The target is bacteriohemerythrin from Desulfovibrio mangrovi.

Target sequence: MPNIVWSDELSLGIEMIDSQHKMLIRLCNQLLIAIRHGKSHSELQKLFHELSEYTVVHFNDEEAFLHGMGYPRLKEHRVFHAKLKRDVREYQRRLFHHQEIEANEVLAFLKSWLIDHILAEDTRYARFHHREEHLAKQAADQNGNSDTSSPSA

Starting minibinder: NDDDDAEINDALMMRLLLLGKRFFRADLEIEFLESDPVGGDEARRRRRRLRELRRERRRLRRRIRRLVRRLRARGQDERVDIFQRGFEFNQ

Predicted starting complex, target first:
Amino acid sequence: MPNIVWSDELSLGIEMIDSQHKMLIRLCNQLLIAIRHGKSHSELQKLFHELSEYTVVHFNDEEAFLHGMGYPRLKEHRVFHAKLKRDVREYQRRLFHHQEIEANEVLAFLKSWLIDHILAEDTRYARFHHREEHLAKQAADQNGNSDTSSPSA
Amino acid sequence: NDDDDAEINDALMMRLLLLGKRFFRADLEIEFLESDPVGGDEARRRRRRLRELRRERRRLRRRIRRLVRRLRARGQDERVDIFQRGFEFNQ
């Protein structure tokens, strides 16, 4: 049974990031279900590969987003991402060497990996992003008020 | 027993995460309302909203502090540190 469910309370208020977090949850749940159903090593290898590949895409997209907005702690965030990528690759290595994987062990890893690190740590830059958006909106509102409005009468 | 402890810690961490999200949203809304100029009837509505948000933020802060102490007492310092860094929350 899947144990990780998206709720709107998990949203960062950033549509691209929220969508990618939903995809990470979906991939994690597919893997948990496959482990519990005793799928073959080949199937598990495929699913871990898909999770690992999407993690790289997500982290690259997130880092580009943070770079574009001038997030001051991007270097620290990249170090955090590198650790998370290493953790997933380690499970890929264990599968590649045909080592047994216990369902409860993988469940604990995926919960910690997704919830404690990705969803909690990402809130840090979400605050910075929302402040920047608010300042930009204030600047736009002031410029719009200094002009005669577009009366369409 | 070990599985039970891990499940309890995961449930407490998820509760901490959700409380943290509520705190984060209230804190941002307070910041934005305090920074925007308003007048007239809108100023009265703003003052009422700020009082509500400040009460909620205080209540959330107390609940979060209790849960953080509980998780640290359960040996979950590293997980709590991740939460505090991510939400910029300090005791």

All structures and outcomes described here are computed predictions, plausible but untested by experiment.

## Variant 1

The starting design, the first template, received two mutations: aspartate 10 to phenylalanine and phenylalanine 24 to glutamate. Asp10 had rested against target Lys111, and Phe24 against target Thr123, Ala126 and Arg127. The pair was predicted to weaken binding greatly. No reliable pose emerged, possibly because a charge replaced an aromatic packing surface.

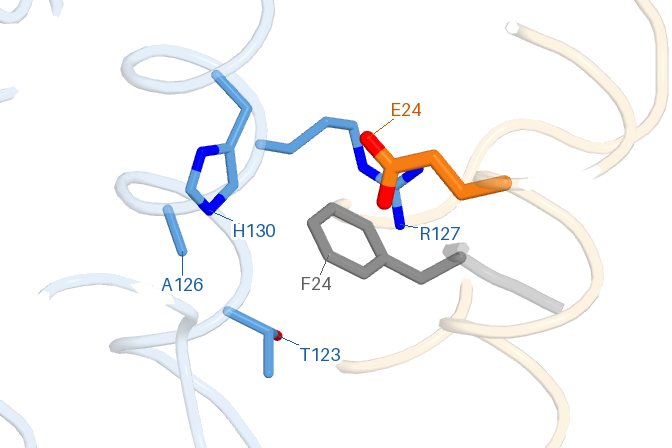
Phenylalanine 24 to glutamate near target Thr123, Ala126 and Arg127, with the old side chain gray, the new orange and target residues blue. Throughout, dashed lines are the polar contacts of just the one model drawn; only those that persist from model to model count as bonds in the text.

## Variant 2

Aspartate 10 to phenylalanine recurred, with arginine 25 to lysine and aspartate 81 to alanine. Asp10 had touched target Lys111, Arg25 had hydrogen-bonded to the target backbone at Asp8, Glu9 and Ser11, and Asp81 had no steady partner. This was a far poorer predicted binder. Phe10 reached target Ile4, Lys111 and Ile115, but Lys25 only grazed Asp8, so the lost hydrogen bonds may have outweighed the added packing.

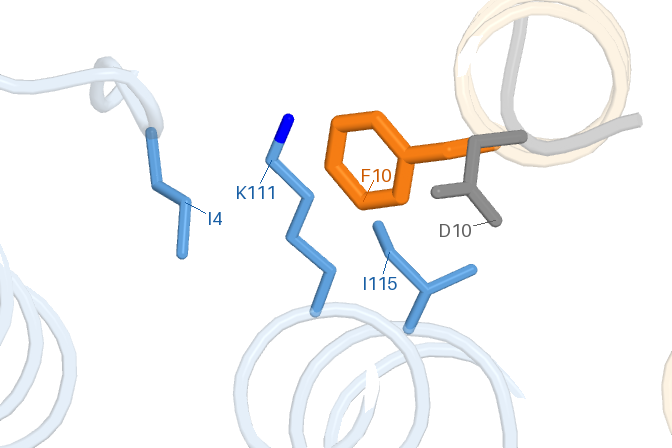
Aspartate 10 to phenylalanine beside target Ile4, Lys111 and Ile115.

## Variant 3

The mutations were leucine 18 to phenylalanine, glutamate 31 to leucine and arginine 85 to glutamine. Leu18 had contacted target Leu10, while Glu31 and Arg85 had formed salt bridges with target Arg131 and Glu121. The set was expected to hurt badly. The binder could not be placed confidently, perhaps for want of those bridges.

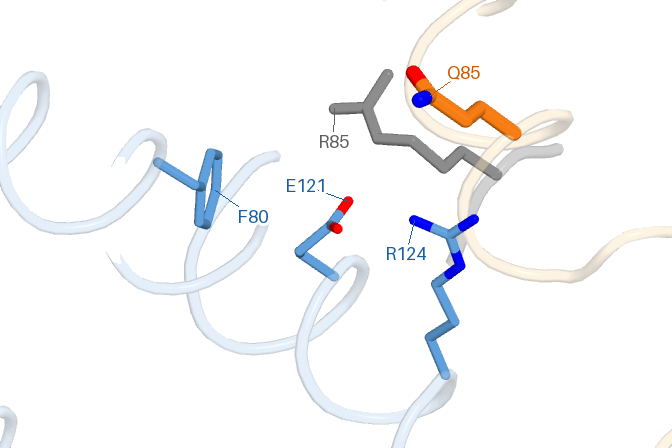
Arginine 85 to glutamine, overlaid on the template's pose, near target Glu121 and Arg124.

## Variant 4

Aspartate 10 to phenylalanine, beside target Lys111, was paired with isoleucine 82 to asparagine. Ile82 had leaned on target Asp116 and His117. The mutations were predicted to destabilize the complex severely, and no dependable pose remained. Suspicion fell on binder Phe10, shared by three poor variants, though never tested alone.

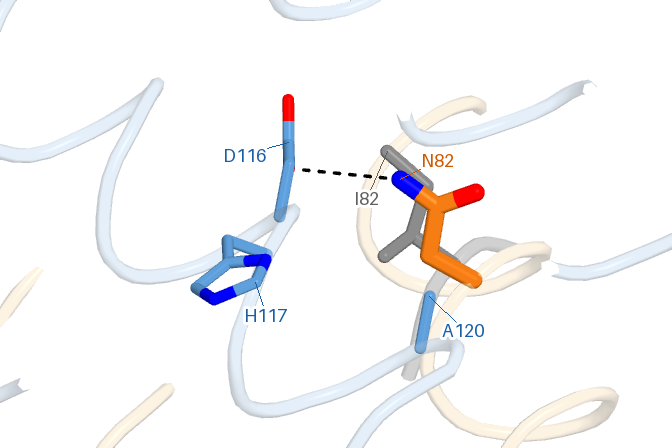
Isoleucine 82 to asparagine near target Asp116, His117 and Ala120.

## Variant 5

Isoleucine 82 to asparagine returned alongside lysine 21 to methionine. Lys21 had touched target Leu10 and hydrogen-bonded to Thr123. The pair was predicted to strengthen binding, and this variant became the template. Met21 lay against target Glu9, Leu10 and Leu12, while Asn82 made no lasting contact. A flexible, nonpolar side chain plausibly suited those leucines better than a charged one.

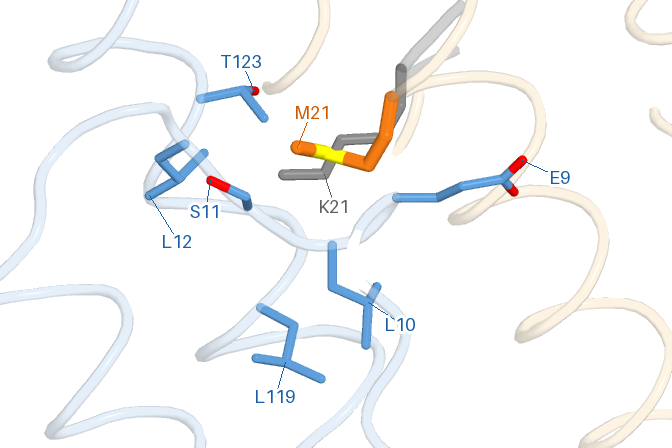
Lysine 21 to methionine among target Glu9, Leu10, Leu12 and Thr123.

## Variant 6

Methionine 21 to isoleucine altered that new contact, and arginine 22 to tyrosine replaced a salt-bridge partner of target Glu9. The result was a poorer predicted binder. Ile21 retained only target Leu10, and Tyr22 hydrogen-bonded to Glu9. Shorter reach and lost charge pairing may both have contributed.

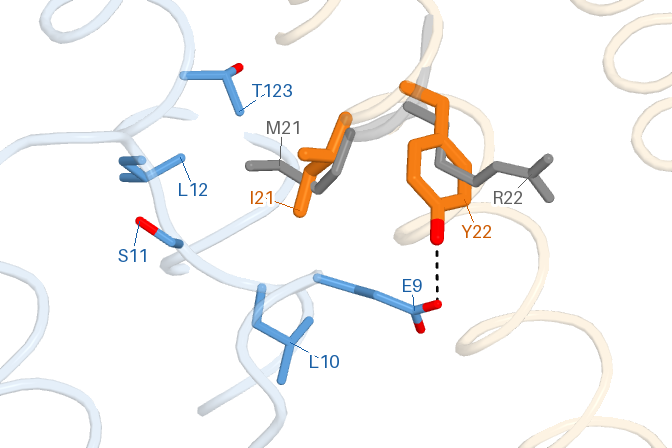
Methionine 21 to isoleucine and arginine 22 to tyrosine near target Glu9, Leu10 and Leu12.

## Variant 7

This variant combined methionine 13 to phenylalanine, leucine 17 to valine and leucine 18 to phenylalanine. Met13 had grazed target Asp116, both leucines had contacted target Leu10, and Leu17 had also reached Leu119. Binding was predicted to weaken. Both phenylalanines gained contacts, but Val17 merely brushed target Leu10 and Ile115, suggesting that valine was too short.

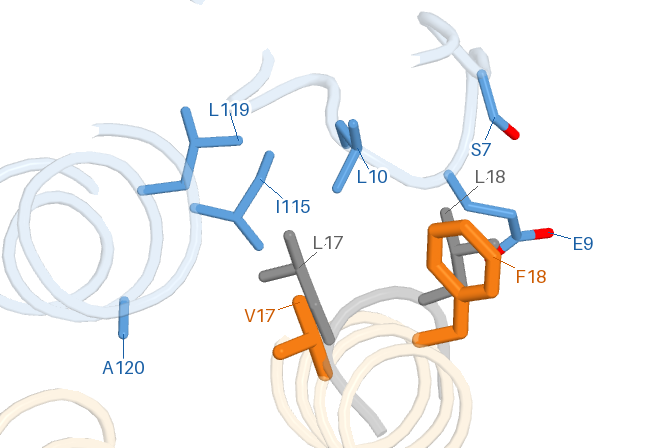
Leucine 17 to valine and leucine 18 to phenylalanine near target Leu10, Ile115 and Leu119.

## Variant 8

Next came leucine 28 to valine and aspartate 36 to lysine. Leu28 had rested on target His130, and Asp36 had hydrogen-bonded to target His134 and Gln138. These changes were expected to hurt considerably. Val28 made only glancing contact, Lys36 found no partner, and binder Phe32 and Ser35 lost contacts too, as though this end of the helix had loosened.

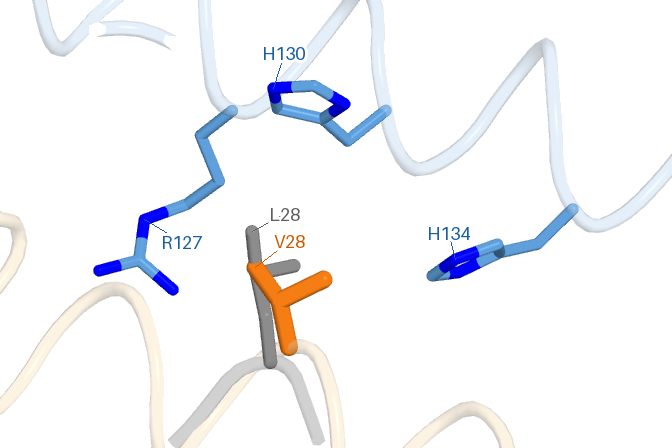
Leucine 28 to valine beside target Arg127, His130 and His134.

## Variant 9

The mutations were glutamate 31 to glycine, arginine 85 to histidine and glutamate 88 to phenylalanine. Glu31 and Arg85 had paired with target Arg131 and Glu121, while Glu88 had skimmed target Arg127 and Arg131. A far poorer predicted binder resulted, with no trustworthy pose. Lost charge pairs and a helix-weakening glycine were plausible causes.

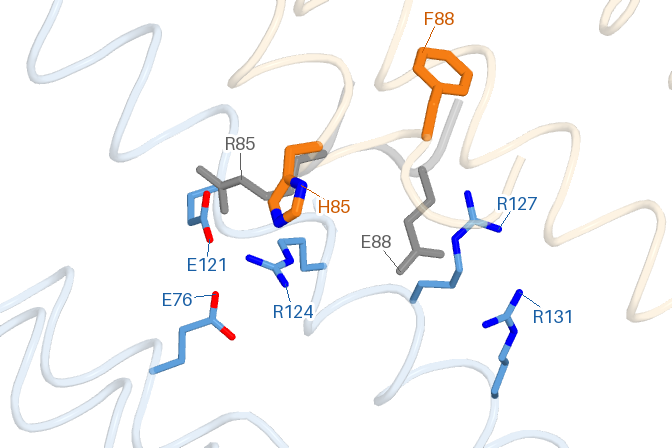
Arginine 85 to histidine and glutamate 88 to phenylalanine, overlaid on the template's pose, near target Glu121, Arg127 and Arg131.

## Variant 10

Aspartate 10 to glutamate and arginine 22 to leucine changed the partners of target Lys111 and Glu9, respectively. Together they were predicted to weaken binding sharply. Glu10 hardly met Lys111, and Leu22 had no steady contact. As in variant 6, losing the salt bridge to Glu9 may have mattered.

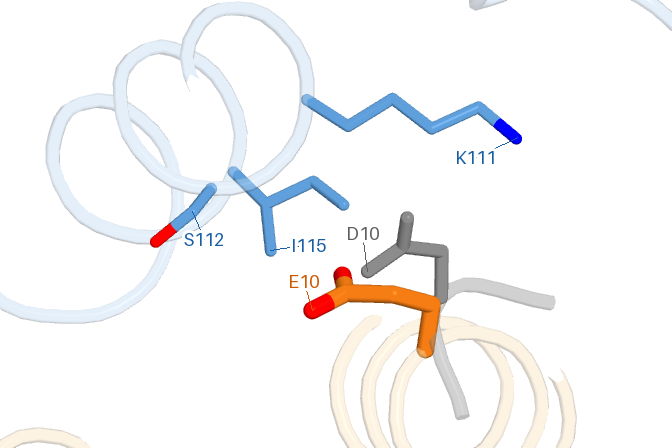
Aspartate 10 to glutamate near target Lys111, Ser112 and Ile115.

## Variant 11

Leucine 17 to phenylalanine accompanied arginine 25 to isoleucine and phenylalanine 87 to tyrosine. On the target, the old residues had contacted Leu10 and Leu119, the Glu9 and Ser11 backbone, and Thr123, respectively. Predicted binding was about unchanged, and the template stayed. The binder sat differently, however, with Ile25 against target Ile4, Leu107 and Lys111, so the result said little about these mutations in the original pose.

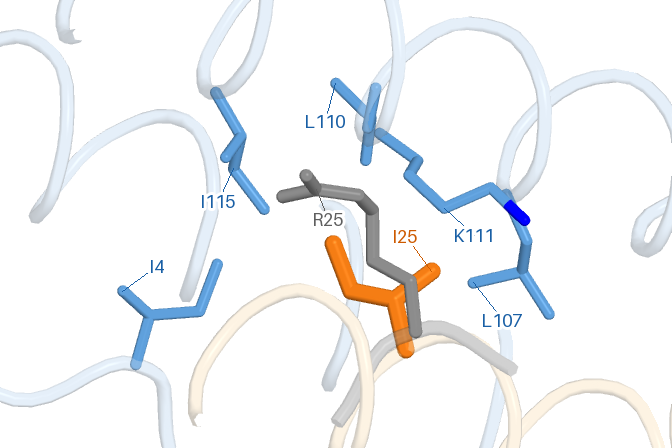
Arginine 25 to isoleucine, with the old binder overlaid on the new pose, near target Ile4, Leu107 and Lys111.

## Variant 12

This variant carried methionine 21 to arginine, phenylalanine 32 to arginine and glycine 86 to asparagine. Met21 had covered target Glu9, Leu10 and Leu12, Phe32 had met target His130, Arg131 and His134, and the Gly86 backbone had hydrogen-bonded to target Thr123. The trio was predicted to destabilize the complex greatly. Its placement was uncertain, perhaps because charges had replaced two nonpolar packing residues.

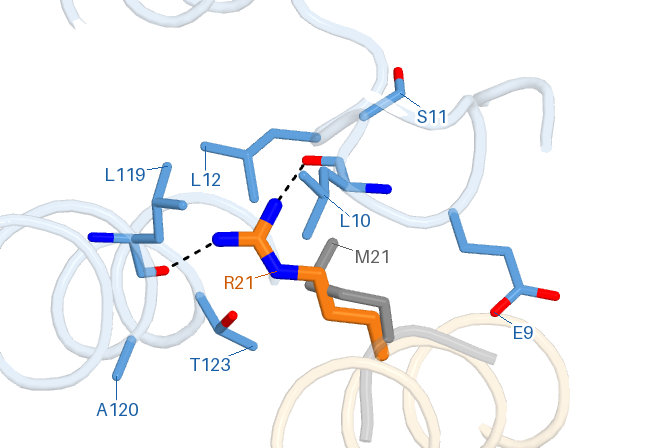
Methionine 21 to arginine near target Glu9, Leu10 and Leu12.

## Variant 13

Glutamate 7 to histidine, asparagine 82 to serine and phenylalanine 87 to tyrosine came together. Only Phe87 had a steady partner, target Thr123. The combination was expected to hurt. Tyr87 kept that contact and Ser82 gained a hydrogen bond to target Glu121, so the contacts did not explain the decline.

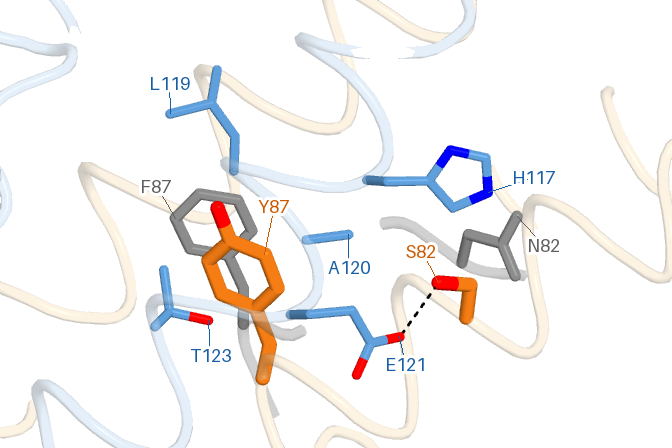
Phenylalanine 87 to tyrosine and asparagine 82 to serine near target Glu121 and Thr123.

## Variant 14

The mutations were arginine 22 to glycine, arginine 85 to lysine and glutamate 88 to tyrosine. The arginines had bridged to target Glu9 and Glu121, and Glu88 had lightly touched target Arg127 and Arg131. Binding was predicted to weaken drastically, leaving no convincing pose. Glycine may have both removed a salt bridge and loosened the helix.

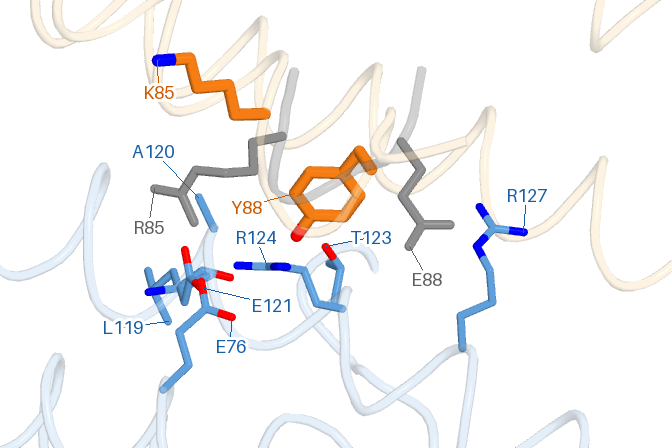
Arginine 85 to lysine and glutamate 88 to tyrosine, overlaid on the template's pose, near target Glu121, Arg124 and Arg127.

## Variant 15

Methionine 14 to phenylalanine joined arginine 25 to lysine and glycine 86 to alanine. Met14 had touched target Ile115, while Arg25 had hydrogen-bonded to the target's Glu9 and Ser11 backbone and Gly86 to its Thr123. This was a better predicted binder and became the template. Phe14 spanned target Ile4, Leu10 and Ile115, and Ala86 kept the hydrogen bond while adding contact with target Ala120. Unlike in variant 2, Lys25 held the target backbone at Asp8, Glu9 and Ser11. Fuller nonpolar packing probably helped, though no mutation was isolated.

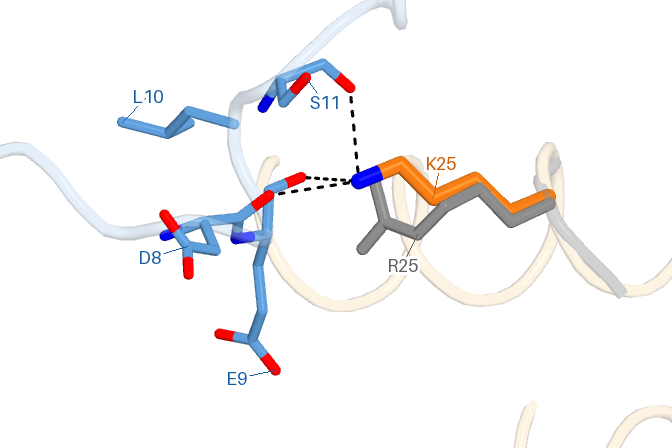
Arginine 25 to lysine beside target Asp8, Glu9, Leu10 and Ser11.

## Variant 16

Lysine 25 to leucine replaced that hydrogen-bond donor, while glutamate 31 to alanine and glutamate 88 to arginine replaced the salt-bridge partners of target Arg131 and Arg127. The changes were expected to hurt severely. No clear pose was found, plausibly because polar anchors were lost and binder Arg88 faced like charges.

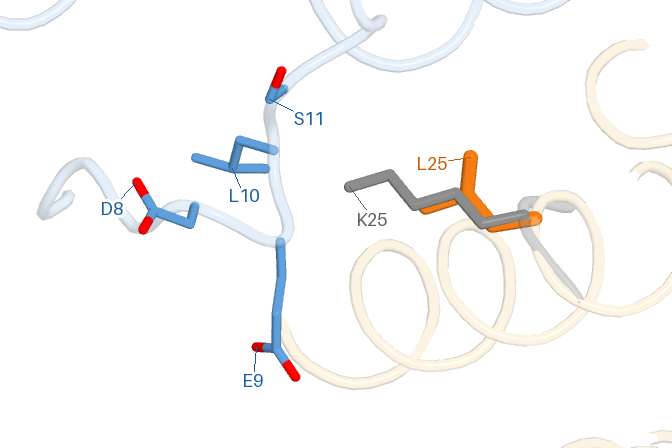
Lysine 25 to leucine, overlaid on the template's pose, near target Asp8, Glu9 and Ser11.

## What the predictions favored

Variant 15, which also carried both mutations of variant 5, was the best design and a far better predicted binder than the start.

Final sequence: NDDDDAEINDALMFRLLLLGMRFFKADLEIEFLESDPVGGDEARRRRRRLRELRRERRRLRRRIRRLVRRLRARGQDERVDNFQRAFEFNQ

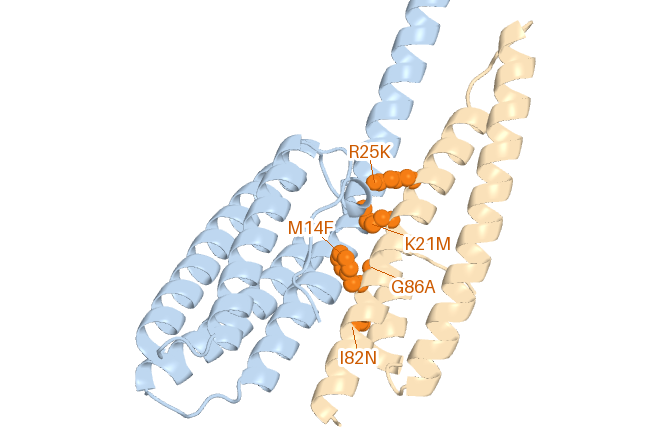
The final complex, with the target pale blue, the binder pale orange and side chains that differ from the start as orange spheres.

The predictions favored nonpolar side chains with enough reach to cover target Ile4, Leu10, Leu12, Ile115 and Leu119, supplied by binder Phe14, Leu17, Leu18 and Met21. Binder Phe24, Leu28, Phe32, Ala86 and Phe87 extended the packing along the target helix from Ala120 to His134.

Around this core, they favored complementary polar groups: Arg22 for target Glu9, a donor such as Lys25 for the neighboring backbone, Glu31 and Glu88 for target Arg131 and Arg127, and Ser35 and Asp36 for target His134 and Gln138.

Because mutations came in groups, the warnings for single positions remained inferences. The predictions argued against replacing binder Asp10, shortening Leu17 or Leu28, putting a charge at 21, 24 or 32, and giving up salt bridges.